# A nanobody against a Steroidobacter DsbD domain

The target was a protein-disulfide reductase DsbD domain-containing protein from Steroidobacter, possibly represented here by a single domain.

Target sequence: MRLRNLLLATVATLISTTAVHANDADTAVKWQWRVEPSAVKPGEDAEIIFSAAIPEGFILYSSDFSAELGPRPAKFSYEARDDIEIKGPIAAVESKRKKDKVFGSEYSYFANRAEFRQKVRVLKSDTTLTGRIDGQTCQEKDGVCLLFKEPFSIRLN

Starting nanobody sequence: QVQLVESGGGSVQAGGSLRLSCAASGSISSLYVVGWFRQAPGKEREGVAALSVSSGTTYYANSVKGRFTVSLDNAKNTVYLQMNSLKPEDTALYYCAAAPERGNYGFEEKDLGYWGQGTQVTVSA

Structure prediction before any mutation:
């Protein structure tokens, strides 16, 4: 084994900086987005569709529950703009529901794939919406949880 | 670095009331969540009630909802569990538990790093 990871010869989690930090890529949610309809004109409404591919054995907590305890809901944050109007809250599409063991509080999640939809109104041409998705995934069986922040930049027309 | 010490346990007849106290050695304002678990003989430890320190929001197991009230006194650095309309099935060792940060799994034992030694509550028929 080549000595490329000077700090981590004794810690297996860092033995391959590329492979250990590439394990983040193997366990990370992979996001894509699109706009419907494409090429939206000023004054028209559109819907941004966020899609997530969720690693096998993980769940992604949805946006459509509120909790101060335990799993973090997905949060969609947008940079403030005067050329795009955000219309209402993000909508989670067909999330699954489950009750917390201790207090029976309900939460929502996805396995395999997730879809979220954001209604917007485009006010000007050549608009790009930027922002971030903050969230949490967990392995269902072994309890490893990951917090993530996924920046996005979406051209609306 | 927070120690939790429960008190106020004892024996009562069914229908009676008790108030449990959980005194913290460190500032309760540094905690995210504090709450109560109980364990009856031969059963798994179960959550009873919890309180979010920042918002004051309270949570209750269905078996105690409407009968038990969790509260916080910041000046006394103490969390209370007021237990009314006690039933024999409430007989258990009651633990105070807390965490300094939001856990990943809800209010579960693996998310809680601070535990008291427990105080016994016995409810006779």
């Amino acid at each position: 084994m080549r000595l490329r990871n000077l700090l981590l010869a004794t810690v297996a989690t860092l033995i391959s900086t590329t492979a250990v930090h590439a394990n983040d890529a193997d366990t990370a949610v992979k996001w894509q987005w699109r706009v419907e309809p494409s090429a939206v004109k000023p004054g028209e409404d559109a819907e941004i569709i966020f899609s997530a591919a969720i690693p096998e054995g993980f769940i992604l907590y949805s946006s459509d529950f509120s909790a101060e305890l335990g799993p973090r809901p997905a949060k969609f944050s947008y940079e403030a703009r005067d050329d795009i109007e955000i219309k209402g809250p993000i909508a989670a599409v067909e999330s699954k529901r489950k009750k917390d063991k201790v207090f029976g509080s309900e939460y929502s999640y996805f396995a395999n794939r997730a879809e979220f939809r954001q209604k917007v109104r485009v006010l000007k041409s050549d608009t790009t919406l930027t922002g971030r998705i903050d969230g949490q995934t967990c392995q269902e069986k072994d309890g490893v949880c990951l917090l993530f922040k996924e920046p996005f930049s979406i051209r609306l027309n | 670095q927070v120690q939790l010490v429960e008190s106020g346990g004892g024996s009562v007849q069914a229908g009676g009331s008790l108030r449990l106290s959980c005194a913290a050695s460190g500032s309760i304002s540094s905690l995210y969540v504090v709450g109560w678990f109980r364990q009856a003989p031969g059963k798994e430890r179960e959550g009873v009630a919890a309180l979010s320190v920042s918002s004051g929001t309270t949570y209750y197991a269905n078996s105690v909802k409407g009968r038990f009230t969790v509260s916080l006194d910041n000046a006394k650095n103490t969390v209370y569990l007021q237990m009314n309309s006690l039933k024999p099935e409430d007989t258990a060792l009651y633990y105070c538990a807390a965490a300094p940060e939001r856990g990943n799994y809800g209010f579960e034992e693996k998310d809680l790093g601070y535990w008291g030694q427990g105080t016994q509550v016995t409810v006779s028929a």

The site comprised a target loop from Ala67 to Pro73, a patch around Phe103, and a strand region including Gln136, Gly143, Cys145 and Leu147. Numbering runs sequentially along each chain, without an antibody scheme.

All structures and binding outcomes here were computed, and none came from an assay. Each candidate carried one replacement and was compared with the baseline, the best design up to that point.

## Y105G

The binder's Tyr105, in CDR3, lay against target Gly143 and Cys145 and hydrogen-bonded to the Gly143 backbone. Modeling suggested that, upon Y105G, the binder lost much of its affinity. The candidate could not be placed reliably, perhaps because the ring had anchored CDR3.

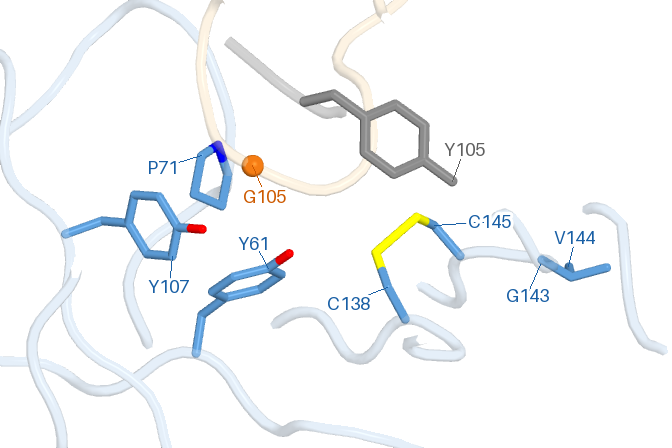
Y105G near target Gly143 and Cys145, with the old side chain gray, the new residue orange and target residues blue. In every panel, a dashed line is a polar contact in that particular model; the text counts only contacts that most of the models share.

## N104G

Asn104, also in CDR3, touched target Cys145 and hydrogen-bonded to Arg72 and, through its backbone, Gln136. Against the baseline, N104G was predicted to be worse. Glycine traded these contacts for a backbone bond to target Tyr61, and binder Tyr105 no longer rested on Gly143. New polar contacts elsewhere apparently did not compensate.

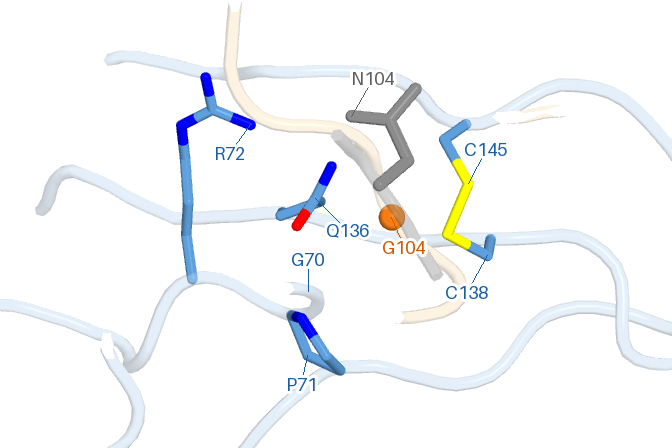
N104G with target Arg72, Gln136 and Cys145.

## S55A

Ser55 in CDR2 hydrogen-bonded to target Glu68. After S55A, the predicted affinity was about the same, and the baseline stood. Alanine only grazed Glu68, so the hydroxyl's bond seemed to contribute little.

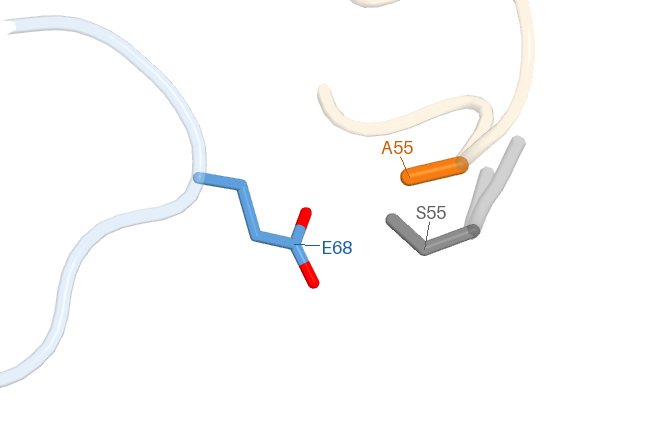
S55A beside target Glu68.

## Y105V

Valine replaced the binder's tyrosine that contacted target Gly143 and Cys145. Modeling indicated that the binder lost affinity. No dependable binding arrangement emerged, suggesting that a short, branched hydrophobe could not stand in for the ring and its hydroxyl.

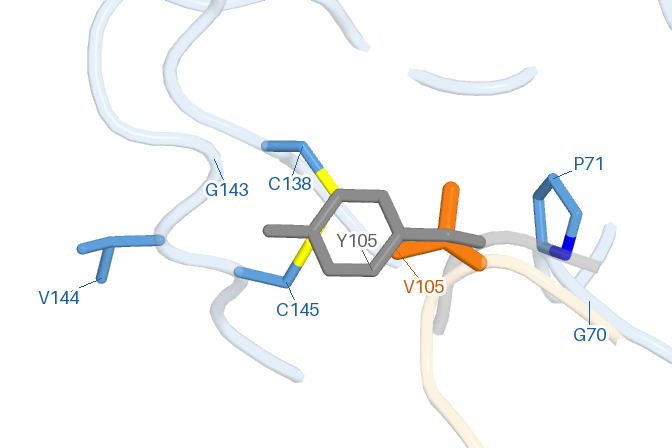
Y105V with target Gly143, Val144 and Cys145.

## K110R

Lys110 in CDR3 had no persistent contact with the target. K110R was predicted to bind better and became the baseline. Arginine merely brushed target Asp142 and Gly143. Its broad guanidinium group may have suited the nearby acid, but such faint contacts did not establish a cause.

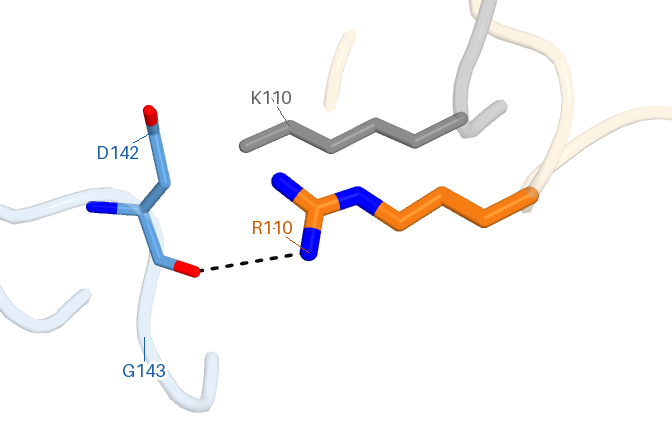
K110R near target Asp142 and Gly143.

## N104G with Arg110 present

Glycine again replaced the binder's Asn104, which touched target Arg72, Gln136 and Cys145. The computed affinity was lower. The backbone bond to Gln136 survived, and binder Thr57 gained a bond to Glu68, but the Arg72 and Cys145 contacts disappeared. The side chain therefore appeared to matter.

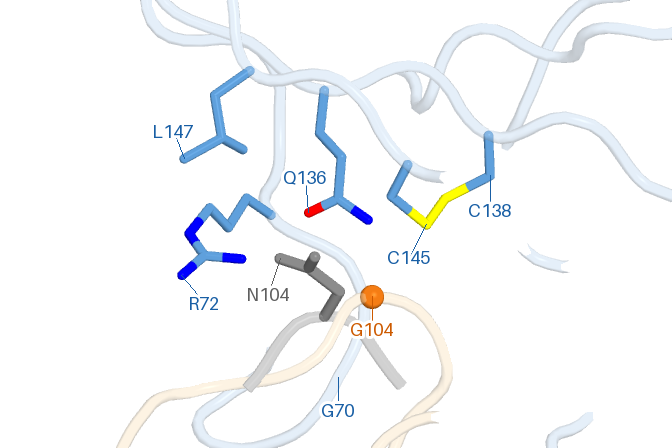
N104G amid target Arg72, Gln136, Cys145 and Leu147.

## N104Y

The same asparagine, hydrogen-bonded to target Arg72 and resting against Cys145, was changed to tyrosine. Modeling suggested a gain in affinity, and the replacement was carried forward. Tyr104 kept the backbone bond to Gln136 and spread across Gln136, Cys145 and Leu147, while binder Tyr32 met target Leu69. Covering more nonpolar surface probably outweighed the lost bond to Arg72.

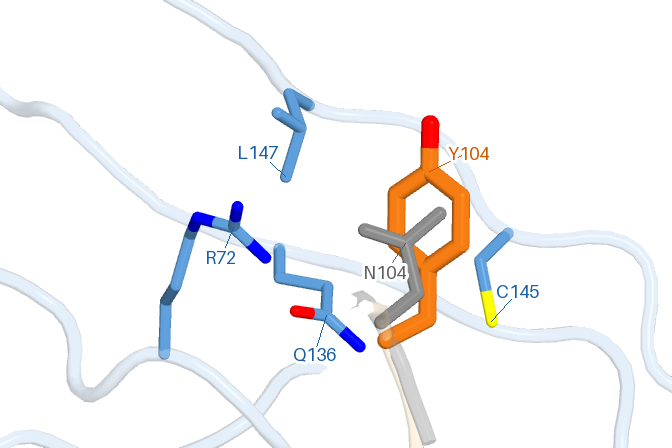
N104Y with target Arg72, Gln136, Cys145 and Leu147.

## Y59H

The binder's Tyr59, in CDR2, leaned against target Leu69 and Phe103. Relative to the baseline, Y59H was predicted to be far worse. Histidine touched both residues still, although binder Tyr32 lost Leu69. The contacts hardly explained so large a drop; a smaller, more polar ring may have suited this hydrophobic patch poorly.

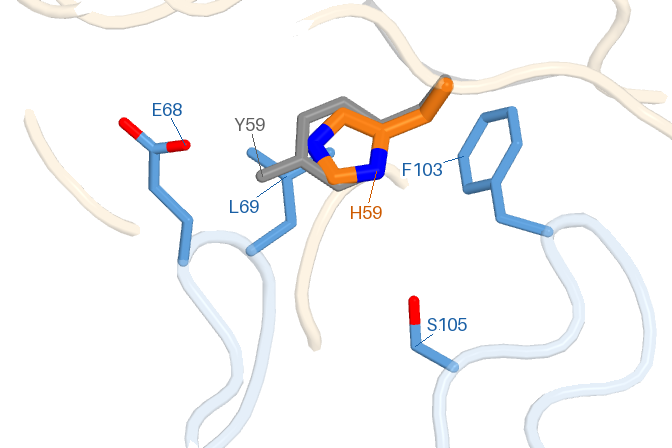
Y59H beside target Leu69 and Phe103.

## Y105G with Tyr104 and Arg110 present

In this baseline, binder Tyr105 contacted target Cys138, Gly143 and Cys145. After Y105G, the predicted affinity was much lower. Glycine formed a backbone bond with Gly70, and binder Arg110 reached Gly143 and Cys145, but binder Arg102 lost its Glu68 contacts and its backbone bond to Arg72. Removing the ring seemed to unsettle the wider loop.

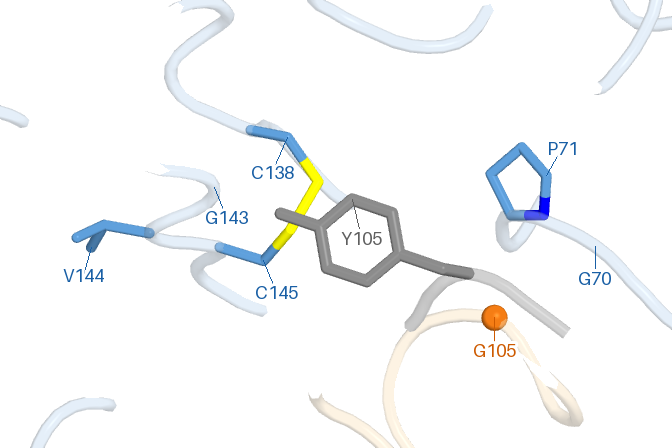
Y105G with target Gly70, Cys138, Gly143 and Cys145.

## S52E

Ser52 in CDR2 hydrogen-bonded to target Glu68. Modeling suggested that, upon S52E, affinity fell steeply. The candidate found no convincing placement, plausibly because the new carboxylate would have faced the like charge of Glu68.

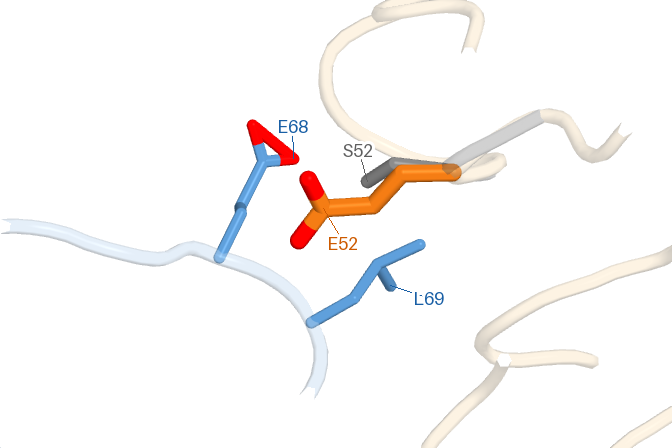
S52E laid onto the earlier design's pose, beside target Glu68 and Leu69.

## G103Q

The binder's Gly103, in CDR3, hydrogen-bonded through its backbone to target Arg72. G103Q was predicted to bind far worse than the baseline, and its position on the target was uncertain. Glycine permits close approach and unusual backbone angles, either of which glutamine might have prevented.

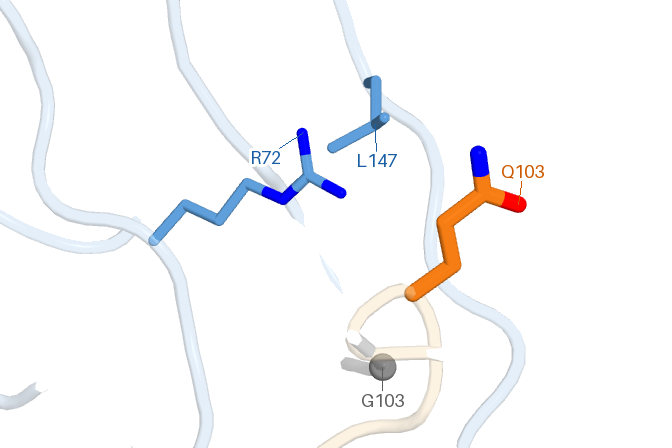
G103Q near target Arg72 and Leu147.

## G103W

Tryptophan next replaced the binder glycine that bonded to target Arg72. The expected affinity was again much lower, with no trustworthy model of the complex. A large aromatic group fared as poorly as a flexible polar one, consistent with a need for glycine itself.

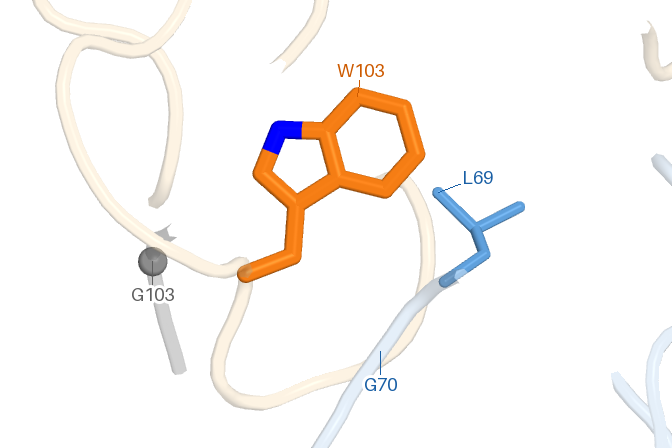
G103W near target Leu69 and Gly70.

## S52I

Isoleucine replaced the binder's Ser52, a hydrogen-bond partner of target Glu68. Modeling suggested that the binder gained affinity, and this candidate became the baseline. Ile52 nestled against Glu68 and Leu69, and binder Tyr59 gained a bond to the Glu68 backbone. Binder Tyr32 lost Leu69, and Arg102 its bond to the Glu68 backbone. Uncharged, nonpolar bulk apparently served better here than either a hydroxyl or an acid.

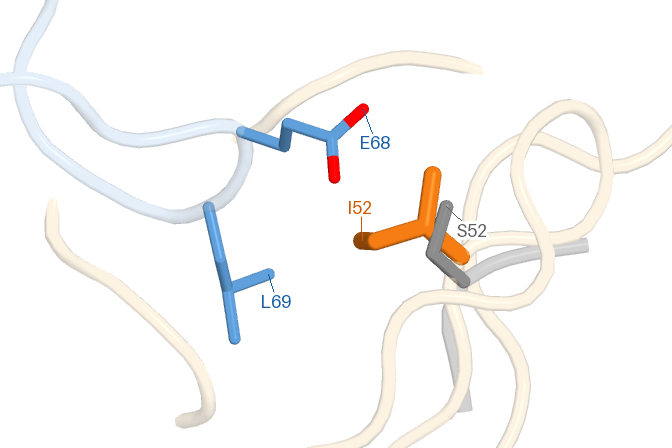
S52I with target Glu68 and Leu69.

## S55K

The binder's Ser55 still hydrogen-bonded to target Glu68. Against the baseline, S55K was predicted to be worse, even though lysine formed a salt bridge with Glu68. The contacts did not explain the loss. Desolvating and immobilizing a long, charged side chain may have cost more than the bridge returned, costs that serine and alanine would largely avoid.

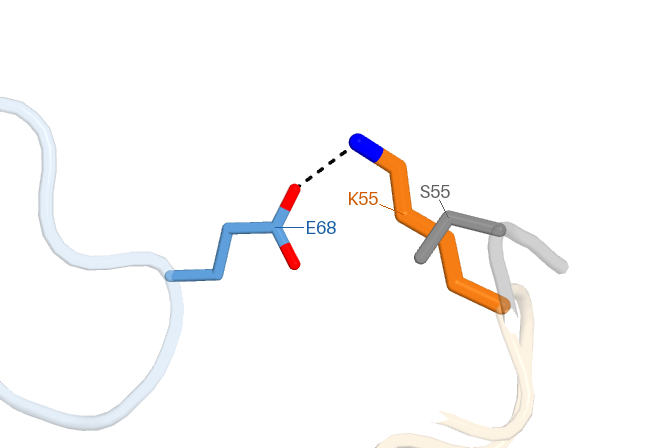
S55K beside target Glu68.

## G103E

Glutamate replaced the binder's Gly103, whose backbone bonded to target Arg72. After G103E, the computed affinity was much lower. Glutamate only skimmed Gln136 and Cys145, without pairing with Arg72. Binder Tyr104 lost Gln136 and Val33 lost Leu69, although Tyr32 and Tyr59 gained bonds to the target backbone. A side chain here again seemed to disturb the fit.

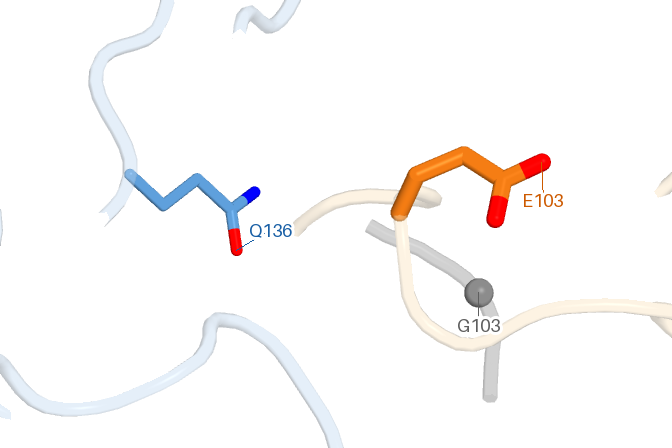
G103E near target Gln136.

## Y104L

The binder's Tyr104 covered target Gln136, Cys145 and Leu147. Modeling suggested that, upon Y104L, affinity was roughly retained, so tyrosine stayed. Leucine reproduced those contacts and the backbone bond to Gln136; binder Phe107 gained Leu69, while Gly103 lost its bond to Arg72. Hydrophobic coverage, rather than aromaticity, appeared to be what counted.

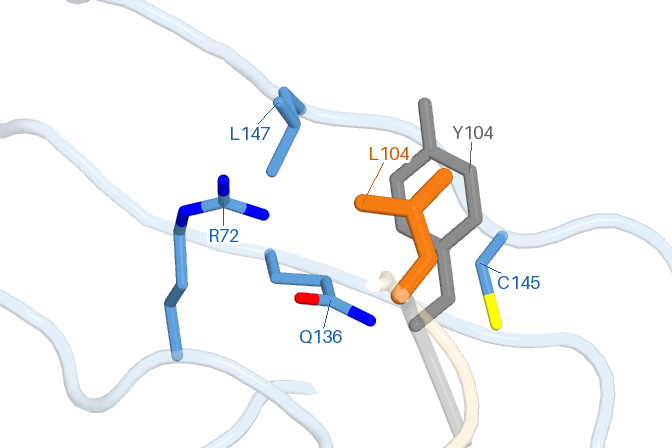
Y104L with target Gln136, Cys145 and Leu147.

## Y105S

Serine replaced the binder's Tyr105, which lay against target Gly143 and Cys145 and bonded to the Gly143 backbone. The candidate was predicted to be worse than the baseline. Serine made only glancing contact with Gly70 and Pro71, and target Leu69 exchanged binder Val33 for Phe107. Without the ring, a hydroxyl presumably could not reach Gly143.

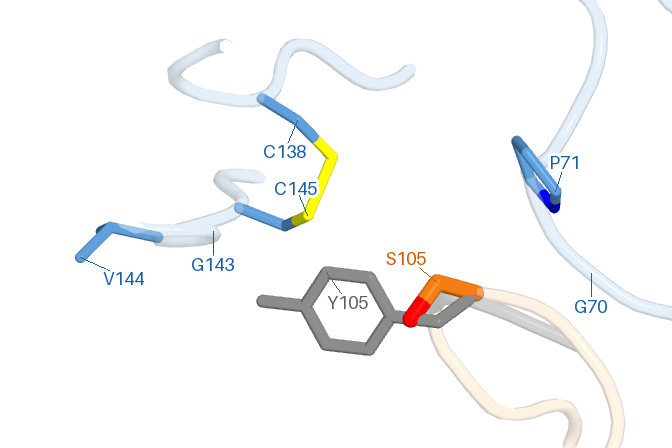
Y105S with target Gly70, Pro71, Gly143 and Cys145.

## R102E

The binder's Arg102, in CDR3, hydrogen-bonded to the backbone of target Ala67, Gly70 and Pro71, and lay along Glu68, Leu69 and Arg72, bonding to the last through its own backbone. After R102E, the predicted affinity was much lower. The binder shifted, leaving glutamate scarcely in contact with Arg72 and pulling binder Val33 and Ile52 off Leu69, though some new contacts formed. Arginine's ability to donate hydrogen bonds to backbone carbonyls probably mattered more than its repulsion from Arg72.

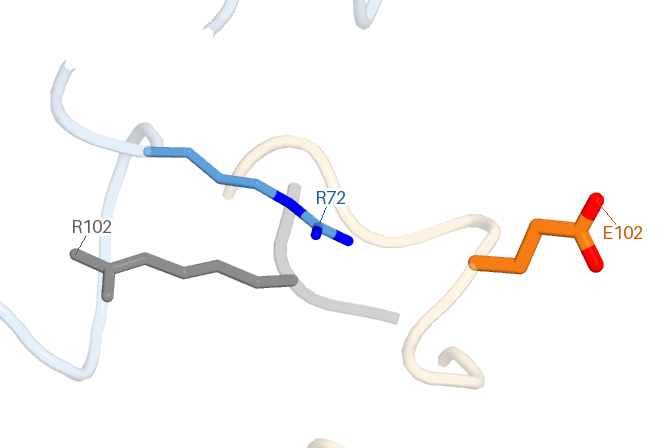
R102E near target Arg72, with the old binder laid onto the new pose.

## What the target wants from a binder

The best design combined S52I, N104Y and K110R. It was predicted to bind far better than the starting nanobody, with moderate confidence in the modeled interface.

Final sequence: QVQLVESGGGSVQAGGSLRLSCAASGSISSLYVVGWFRQAPGKEREGVAALIVSSGTTYYANSVKGRFTVSLDNAKNTVYLQMNSLKPEDTALYYCAAAPERGYYGFEERDLGYWGQGTQVTVSA

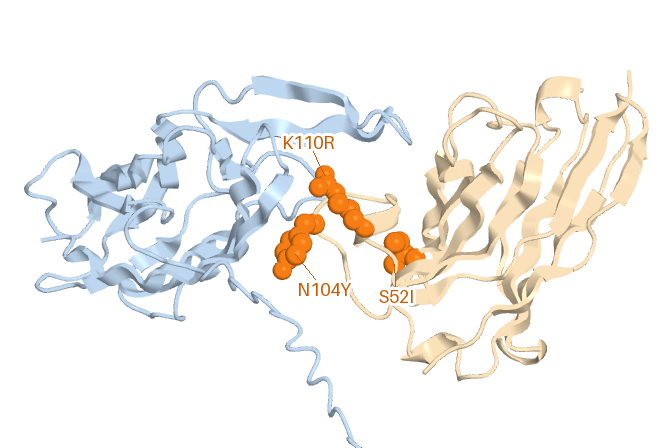
The final complex, with the target pale blue, the binder pale orange and side chains that differ from the start as orange spheres.

The predictions favored an interface carried by binder positions 102 to 105: arginine at 102 to engage the target loop's backbone, glycine at 103, a sizable hydrophobic residue such as tyrosine or leucine at 104 over Cys145 and Leu147, and tyrosine at 105 to reach Gly143. Arginine was preferred to lysine at 110, for unclear reasons.

In CDR2, they favored isoleucine at 52 and tyrosine at 59 around target Leu69 and Phe103, with a small residue at 55. Binder Tyr32, Val33, Ala50, Thr57 and Phe107 also made contact but were not varied.

The models argued against acids at binder positions 52 and 102, added side chains at 103, glycine at 104, smaller residues at 105, histidine at 59 and lysine at 55. Close nonpolar fit and hydrogen bonds to the target's backbone appeared more rewarding than simple charge pairing.